Q: What is the target?

A: It is a DUF1934 domain-containing protein from Oscillospiraceae, possibly just one domain of it.

Q: Here is the target sequence: MDIKDVDIKLVSRQYEDFDDDPANYEQTEVLSVGTYKKTADGYVIEYEESEATGFEGCTTRIESFGKKKVVMSRRGSVSSELVIEPGEKHHCVYGTLYGNFEVGVEARKVSDKLTDDGGRLTFTYVVDVNSGLIGTFDIDIQLKIR

And here is the starting design, a 74-residue minibinder: GRIRVTTRRQRSFRTLRAARADRAARYRALIERIREVLRSGPRAEISLSHSLDEAGGIYTVLFEASIRVELPPQ

Here is the predicted structure of the unmutated complex.
């Protein structure tokens, strides 16, 4: 299976609730490089984090399964897994150096336009932590083969 | 390869005092972040802009920070 180097543009926008004042948001854009490969059911994107993202020493893995679901995970100094699957609410336990906590994730949509030559993956999900609502996240990932 | 992270945050407040406090807190958070990044190596570029604007009795703080670093070899 061929692994390709890719330029990655990841944009994450967070709103605090469903009726967000459009003036209240936080957006992070990450321009990085990583690897990209085809799997039986979709694609896998992997890249290393840095201090600039707050996750130095971690590798982030994003796996798409067409428009059915996306699994985002981190390995390294922290461990996490988020399953974004429309129509399902998933609960994950996050392990950190400071303890574990339970995260609920409810997917709103997944749009998978990835191809063997890169493309775009977007998804929206709502998060709660220990049953306290955190917010809604819009994720937009664009890949260009290097 | 090089990593660039740009964070853009916008928040509205009903008082100037609250807006100023928010801007100051974000600036302090950026300083803490710069210290962490500089520990990773000498090849960091950092830029910052922020504004506080008033319209119709609403105070809006916009904060934008960009940090560019070179990844260490694997």
């Amino acid at each position: 299976m061929d692994i390709k180097d890719v330029d990655i543009k990841l944009v994450s926008r967070q709103y605090e609730d469903f009726d967000d004042d459009p003036a209240n948001y936080e957006q992070t854009e990450v321009l990085s490089v990583g690897t990209y490969k085809k799997t039986a059911d979709g694609y896998v994107i992997e890249y290393e984090e840095s201090e600039a993202t707050g996750f130095e020493g971690c590798t982030t893995r994003i796996e798409s399964f067409g428009k059915k679901k996306v699994v985002m995970s981190r390995r390294g100094s922290v461990s996490s897994e988020l399953v974004i699957e429309p129509g399902e609410k998933h609960h994950c336990v996050y392990g950190t150096l400071y303890g574990n906590f339970e995260v609920g994730v409810e997917a709103r949509k997944v749009s998978d336009k990835l191809t063997d030559d890169g493309g775009r993956l977007t998804f929206t999900y709502v998060v709660d932590v220990n049953s306290g609502l955190i917010g809604t996240f819009d994720i937009d990932i664009q890949l260009k083969i290097r | 390869g090089r990593i660039r992270v740009t964070t853009r945050r916008q928040r509205s407040f009903r008082t100037l005092r609250a807006a100023r406090a928010d801007r100051a807190a974000r600036y302090r958070a950026l300083i803490e972040r710069i210290r962490e990044v500089l520990r990773s190596g000498p090849r960091a570029e950092i830029s910052l802009s922020h504004s506080l604007d008033e319209a119709g009795g609403i105070y809006t703080v916009l904060f934008e920070a960009s940090i560019r670093v070179e990844l260490p070899p694997q």

Where is the site?

A: It mainly covers the target's strand from Y25 to V33, the loop just before it, and the stretch from Y47 to G54. All structures and binding effects discussed here are predictions, with no measurement behind them.

Q: What do the binder swaps T7D and S40Y do?

A: T7 is in strand 1 and S40 in helix 1, with unknown contacts because the start has no reliable placement on the target. The mutant is a poorer predicted binder. It cannot be placed either, so contacts offer no explanation.

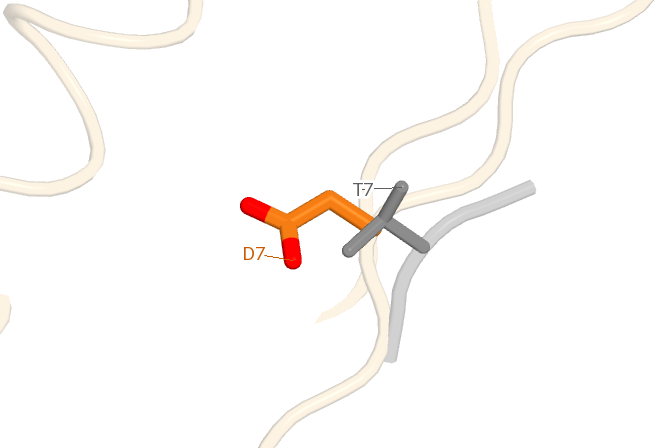
T7D, with the old binder laid onto the new pose, the old side chain gray and the new orange; target residues, blue in close-ups, are too distant to draw. Only one of the repeated predictions is pictured each time, with dashes for its possible hydrogen bonds; the text follows the consensus of the predictions, so the two can differ.

Q: What about E36W?

A: Binder E36 lies in helix 1, its partners also unknown. Predicted binding is about the same. The tryptophan rests against target E51 to no evident benefit, and the start remains the running best.

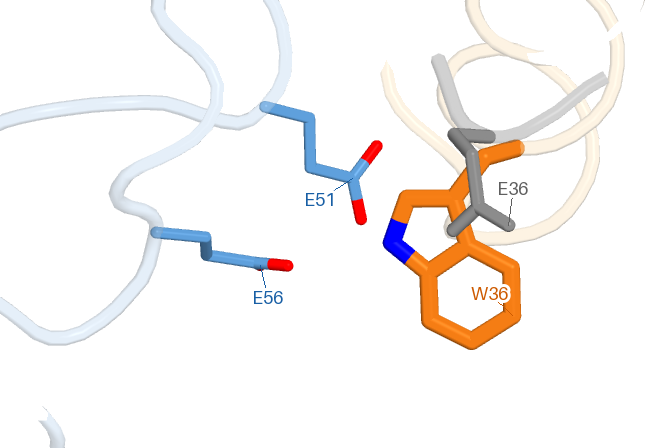
E36W with target E51 and E56.

Q: And R33M with I67T?

A: These swaps fall in helix 1 and strand 3, again without known contacts. The pair gives a poorer predicted binder. Its pose remains uncertain, and neither swap can be singled out.

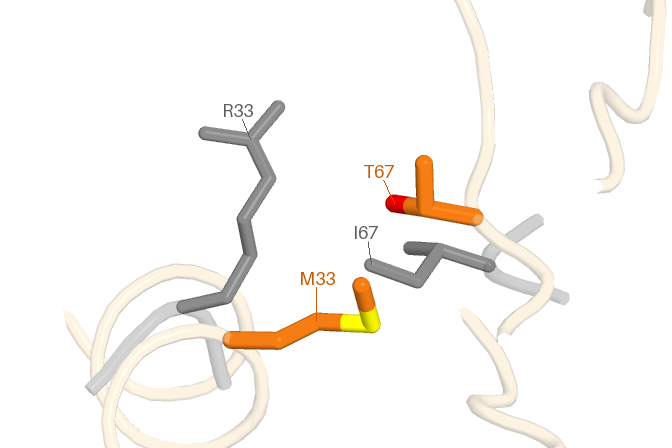
R33M and I67T, with the old binder laid onto the new pose and no target residue in range.

Q: What happens with I3Q?

A: Binder I3 is a hydrophobic strand 1 residue with no assignable partners. This mutant is a far better predicted binder and becomes the running best. In a now well-defined pose, Q3 lies against target S32 and hydrogen-bonds to S32, S50 and the backbone of E48. Its amide can both donate and accept hydrogen bonds, which probably lets it anchor to both segments of the site.

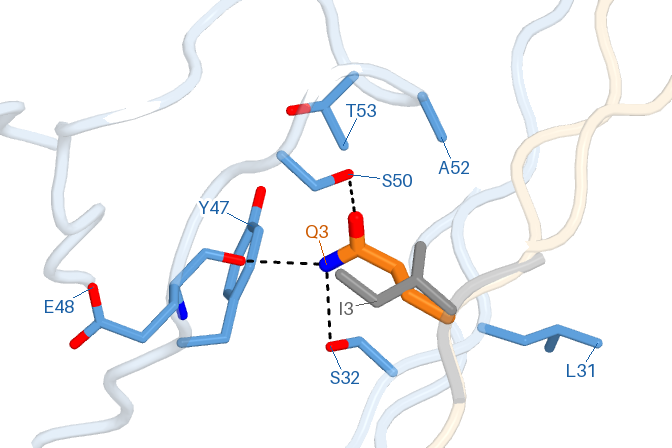
I3Q with target residues including S32, E48 and S50.

Q: How does R11K fare on that background?

A: Binder R11, in strand 1, forms a salt bridge with target E16, leans on N24 and hydrogen-bonds to the Y25 backbone. The mutant is a comparable predicted binder and is not kept. Lysine only grazes target N24, so those particular arginine contacts seem dispensable.

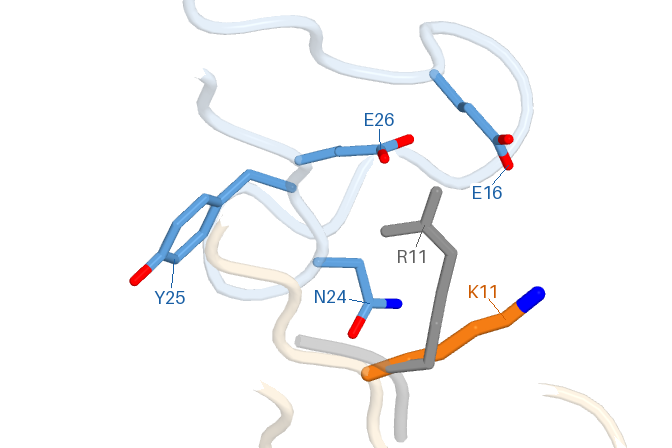
R11K with target E16, N24, Y25 and E26.

Q: And R11N together with L71F?

A: R11 has those same contacts, while binder L71, in strand 3, brushes target S32, V33 and S50. The result is a far poorer predicted binder. No dependable pose remains, and this mutant alone cannot separate the two effects.

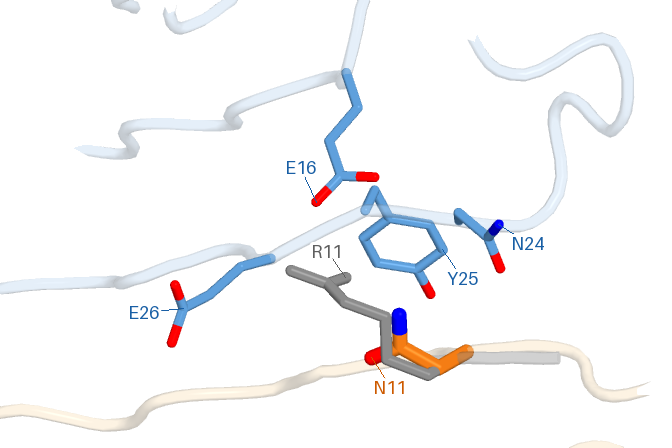
R11N with target E16, N24, Y25 and E26.

Q: What does Q3S do?

A: It replaces the glutamine bonded to target S32, S50 and E48. This is a far poorer predicted binder, with no trustworthy pose. Serine is polar but probably too short to span those partners. Since isoleucine also fares badly, the position appears to need both reach and hydrogen bonding.

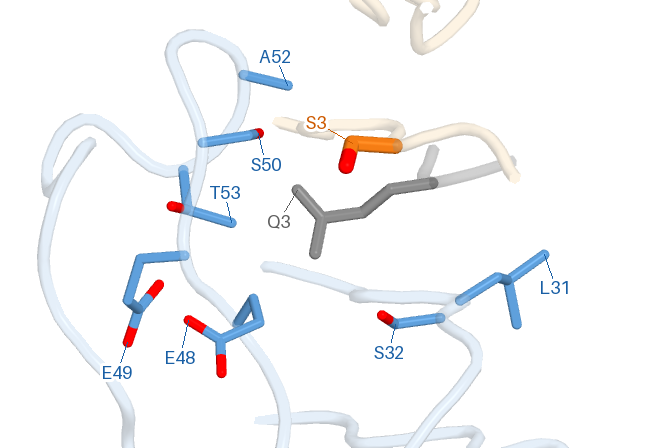
Q3S laid onto the earlier design's pose, with target residues including S32, E48 and S50.

Q: What about R11N alone?

A: It removes the arginine that meets target E16, N24 and Y25. The mutant is a poorer predicted binder. Asparagine just skims target N24, and a new salt bridge from binder R9 to target E26 does not compensate. Because lysine is tolerated, positive charge or length probably matters here. The larger drop in the double mutant suggests that L71F adds harm there.

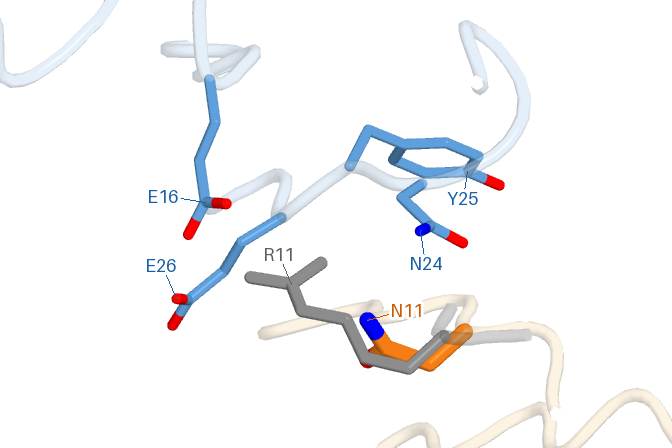
R11N beside target E16, N24, Y25 and E26.

Q: And R9M with R33T?

A: Binder R9, in strand 1, lightly touches target Y25 and E26, and binder R33 grazes target E51, A52 and G54. The pair makes a far poorer predicted binder that cannot be placed reliably. Losing two positive charges beside an acidic surface may be the cause, though each swap's share is unknown.

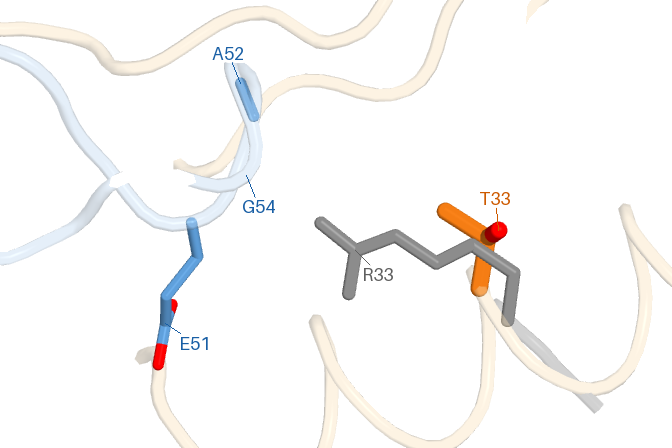
R33T laid onto the earlier design's pose, with target E51, A52 and G54.

Q: What comes of R4L?

A: Binder R4, in strand 1, lies against target L31, and their backbones share a hydrogen bond. The mutant is a better predicted binder, so R4L joins I3Q in the running best. Leucine keeps both contacts, and binder V69 now rests on target E51. A nonpolar side chain is probably a more suitable neighbour for the target's leucine.

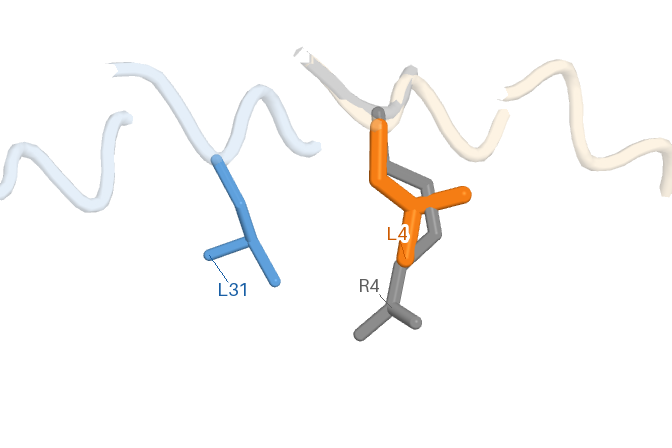
R4L with target L31.

Q: How about V69R?

A: Binder V69, in strand 3, sits against target E51 and A52. The swap yields a poorer predicted binder. Arginine makes only glancing contact with target S50 and A52, and binder E36 ends up near target E51. Lost packing and repulsion between the glutamates could both contribute.

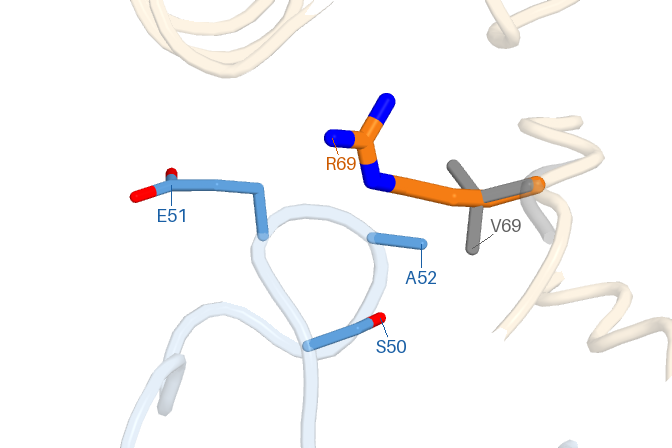
V69R with target S50, E51 and A52.

Q: And Q10F with R33K?

A: Binder Q10, in strand 1, hydrogen-bonds to the target's A23 backbone and meets Y25 through both packing and backbone pairing. R33 skims target E51 through G54. This mutant is a poorer predicted binder. Phenylalanine keeps the Y25 contacts but loses the A23 bond, and binder R8 loses its hold on Y25. Those losses may outweigh the lysine's new bond to the target's A52 backbone, but neither swap is isolated.

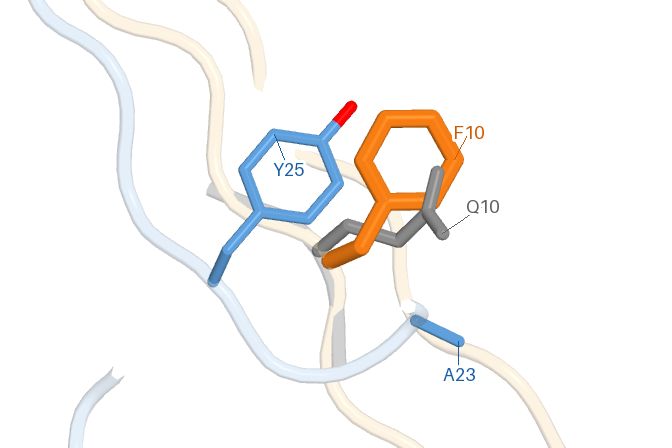
Q10F with target A23 and Y25.

Q: What about V5R and R8Q?

A: Both are in strand 1. Binder V5 nestles against target V30, A52 and T53. Binder R8 lies along target Y25, hydrogen-bonds to it, and pairs backbones with Q27. The mutant is a far poorer predicted binder, without a credible pose. Arginine may be too large and charged for the valine's niche, although R8Q could also contribute.

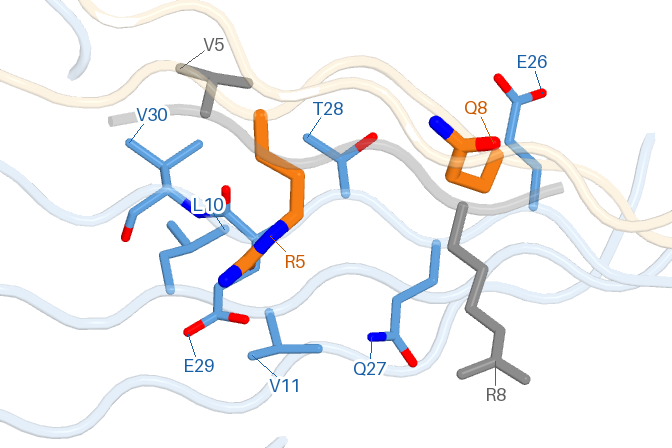
V5R and R8Q laid onto the earlier design's pose, with target residues including E26 through V30.

Q: And R8L by itself?

A: It replaces the same arginine, the partner of target Y25 and Q27. The result is a poorer predicted binder. Leucine preserves the packing and backbone pairing but cannot make the side-chain hydrogen bond to Y25, which suggests that this bond is useful.

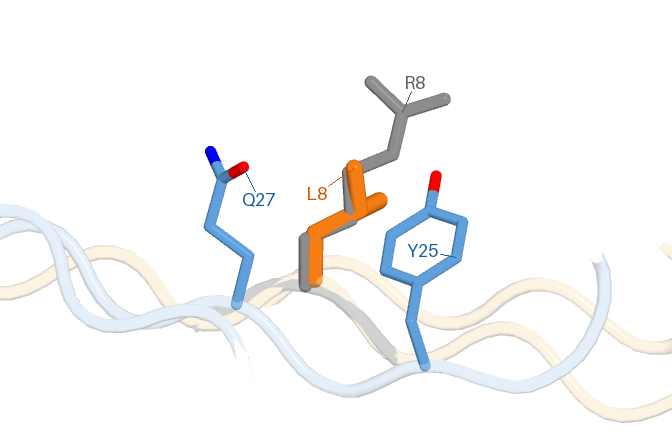
R8L with target Y25 and Q27.

Q: What do S12H and S40R do?

A: Binder S12, in strand 1, hydrogen-bonds through its backbone to target N24, while S40 only brushes target E51 and E56. The mutant is a better predicted binder, and both swaps enter the running best. Histidine keeps the bond and adds contact with target A23. Arginine lies against target E51 and forms a salt bridge with E56. Added packing or charge pairing could explain the gain, which belongs to the pair.

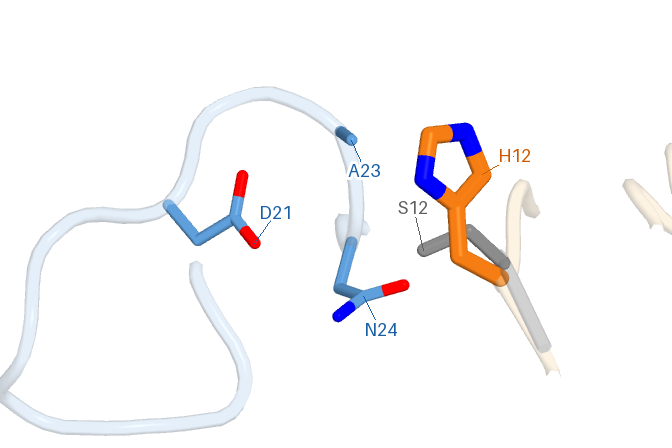
S12H with target D21, A23 and N24.

Q: How do R2P and G41A fare?

A: Binder R2, in strand 1, grazes target L31, S32 and V33, and G41, in a binder loop, scarcely reaches target E51. Together they give a better predicted binder, the new running best. Proline keeps the same faint contacts and alanine settles against E51, while packing is lost between binder Q3 and target V30, and between binder V69 and target E51. Contacts hardly explain the gain; either swap might help by stiffening the backbone.

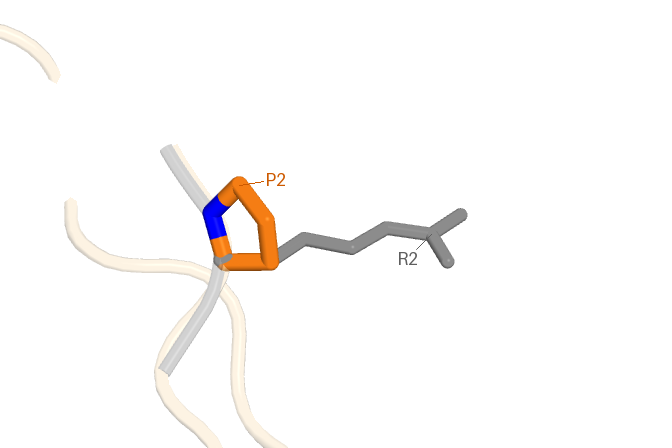
R2P, with no target residue close enough to draw.

Q: And P2Y with H12R?

A: Binder P2 skims target L31 through V33, and H12 meets target A23 and N24. The mutant is a similar predicted binder, so the running best stands. Those contacts persist, binder Q3 regains target V30, and salt bridges link binder R12 to target D21 and binder R26 to target E26. Extra contacts evidently need not improve the prediction.

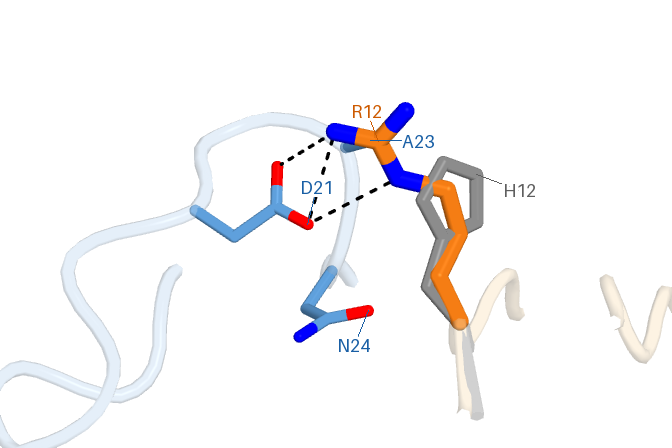
H12R with target D21, A23 and N24.

Q: Which design is best overall?

A: The one carrying R2P, I3Q, R4L, S12H, S40R and G41A. It is a far better predicted binder than the start, with a confidently modelled interface. Its sequence is: GPQLVTTRRQRHFRTLRAARADRAARYRALIERIREVLRRAPRAEISLSHSLDEAGGIYTVLFEASIRVELPPQ

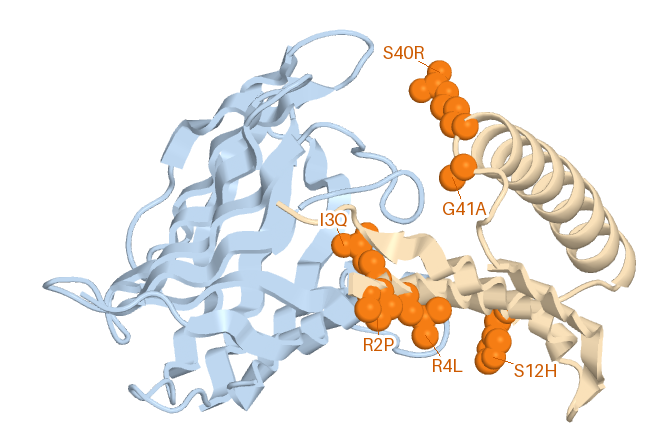
The whole final complex, with the target pale blue, the binder pale orange and side chains that differ from the start as orange spheres.

Q: What does this target want from a binder?

A: The predictions favor a strand that pairs with the target's own, joining the backbones of binder L4, T6, R8 and Q10 to target L31, E29, Q27 and Y25. The clearest side-chain preference is glutamine at binder position 3, reaching target S32, S50 and E48. Single swaps also favor leucine at 4, a hydrogen-bonding arginine at 8, and a long, positive residue at 11.

At the target's E51 to T53 loop, the modelled binder sets nonpolar V5, I67 and V69 against A52, and R33, R40 and A41 around E51. Support for binder P2, H12, R40 and A41, and for keeping V5, R9, Q10, R33 and I67, comes only from paired swaps.

The predictions argue against a short or hydrophobic residue at binder position 3, arginine in place of valine at 69 and possibly 5, and stripping positive charge from the face that meets this acidic site.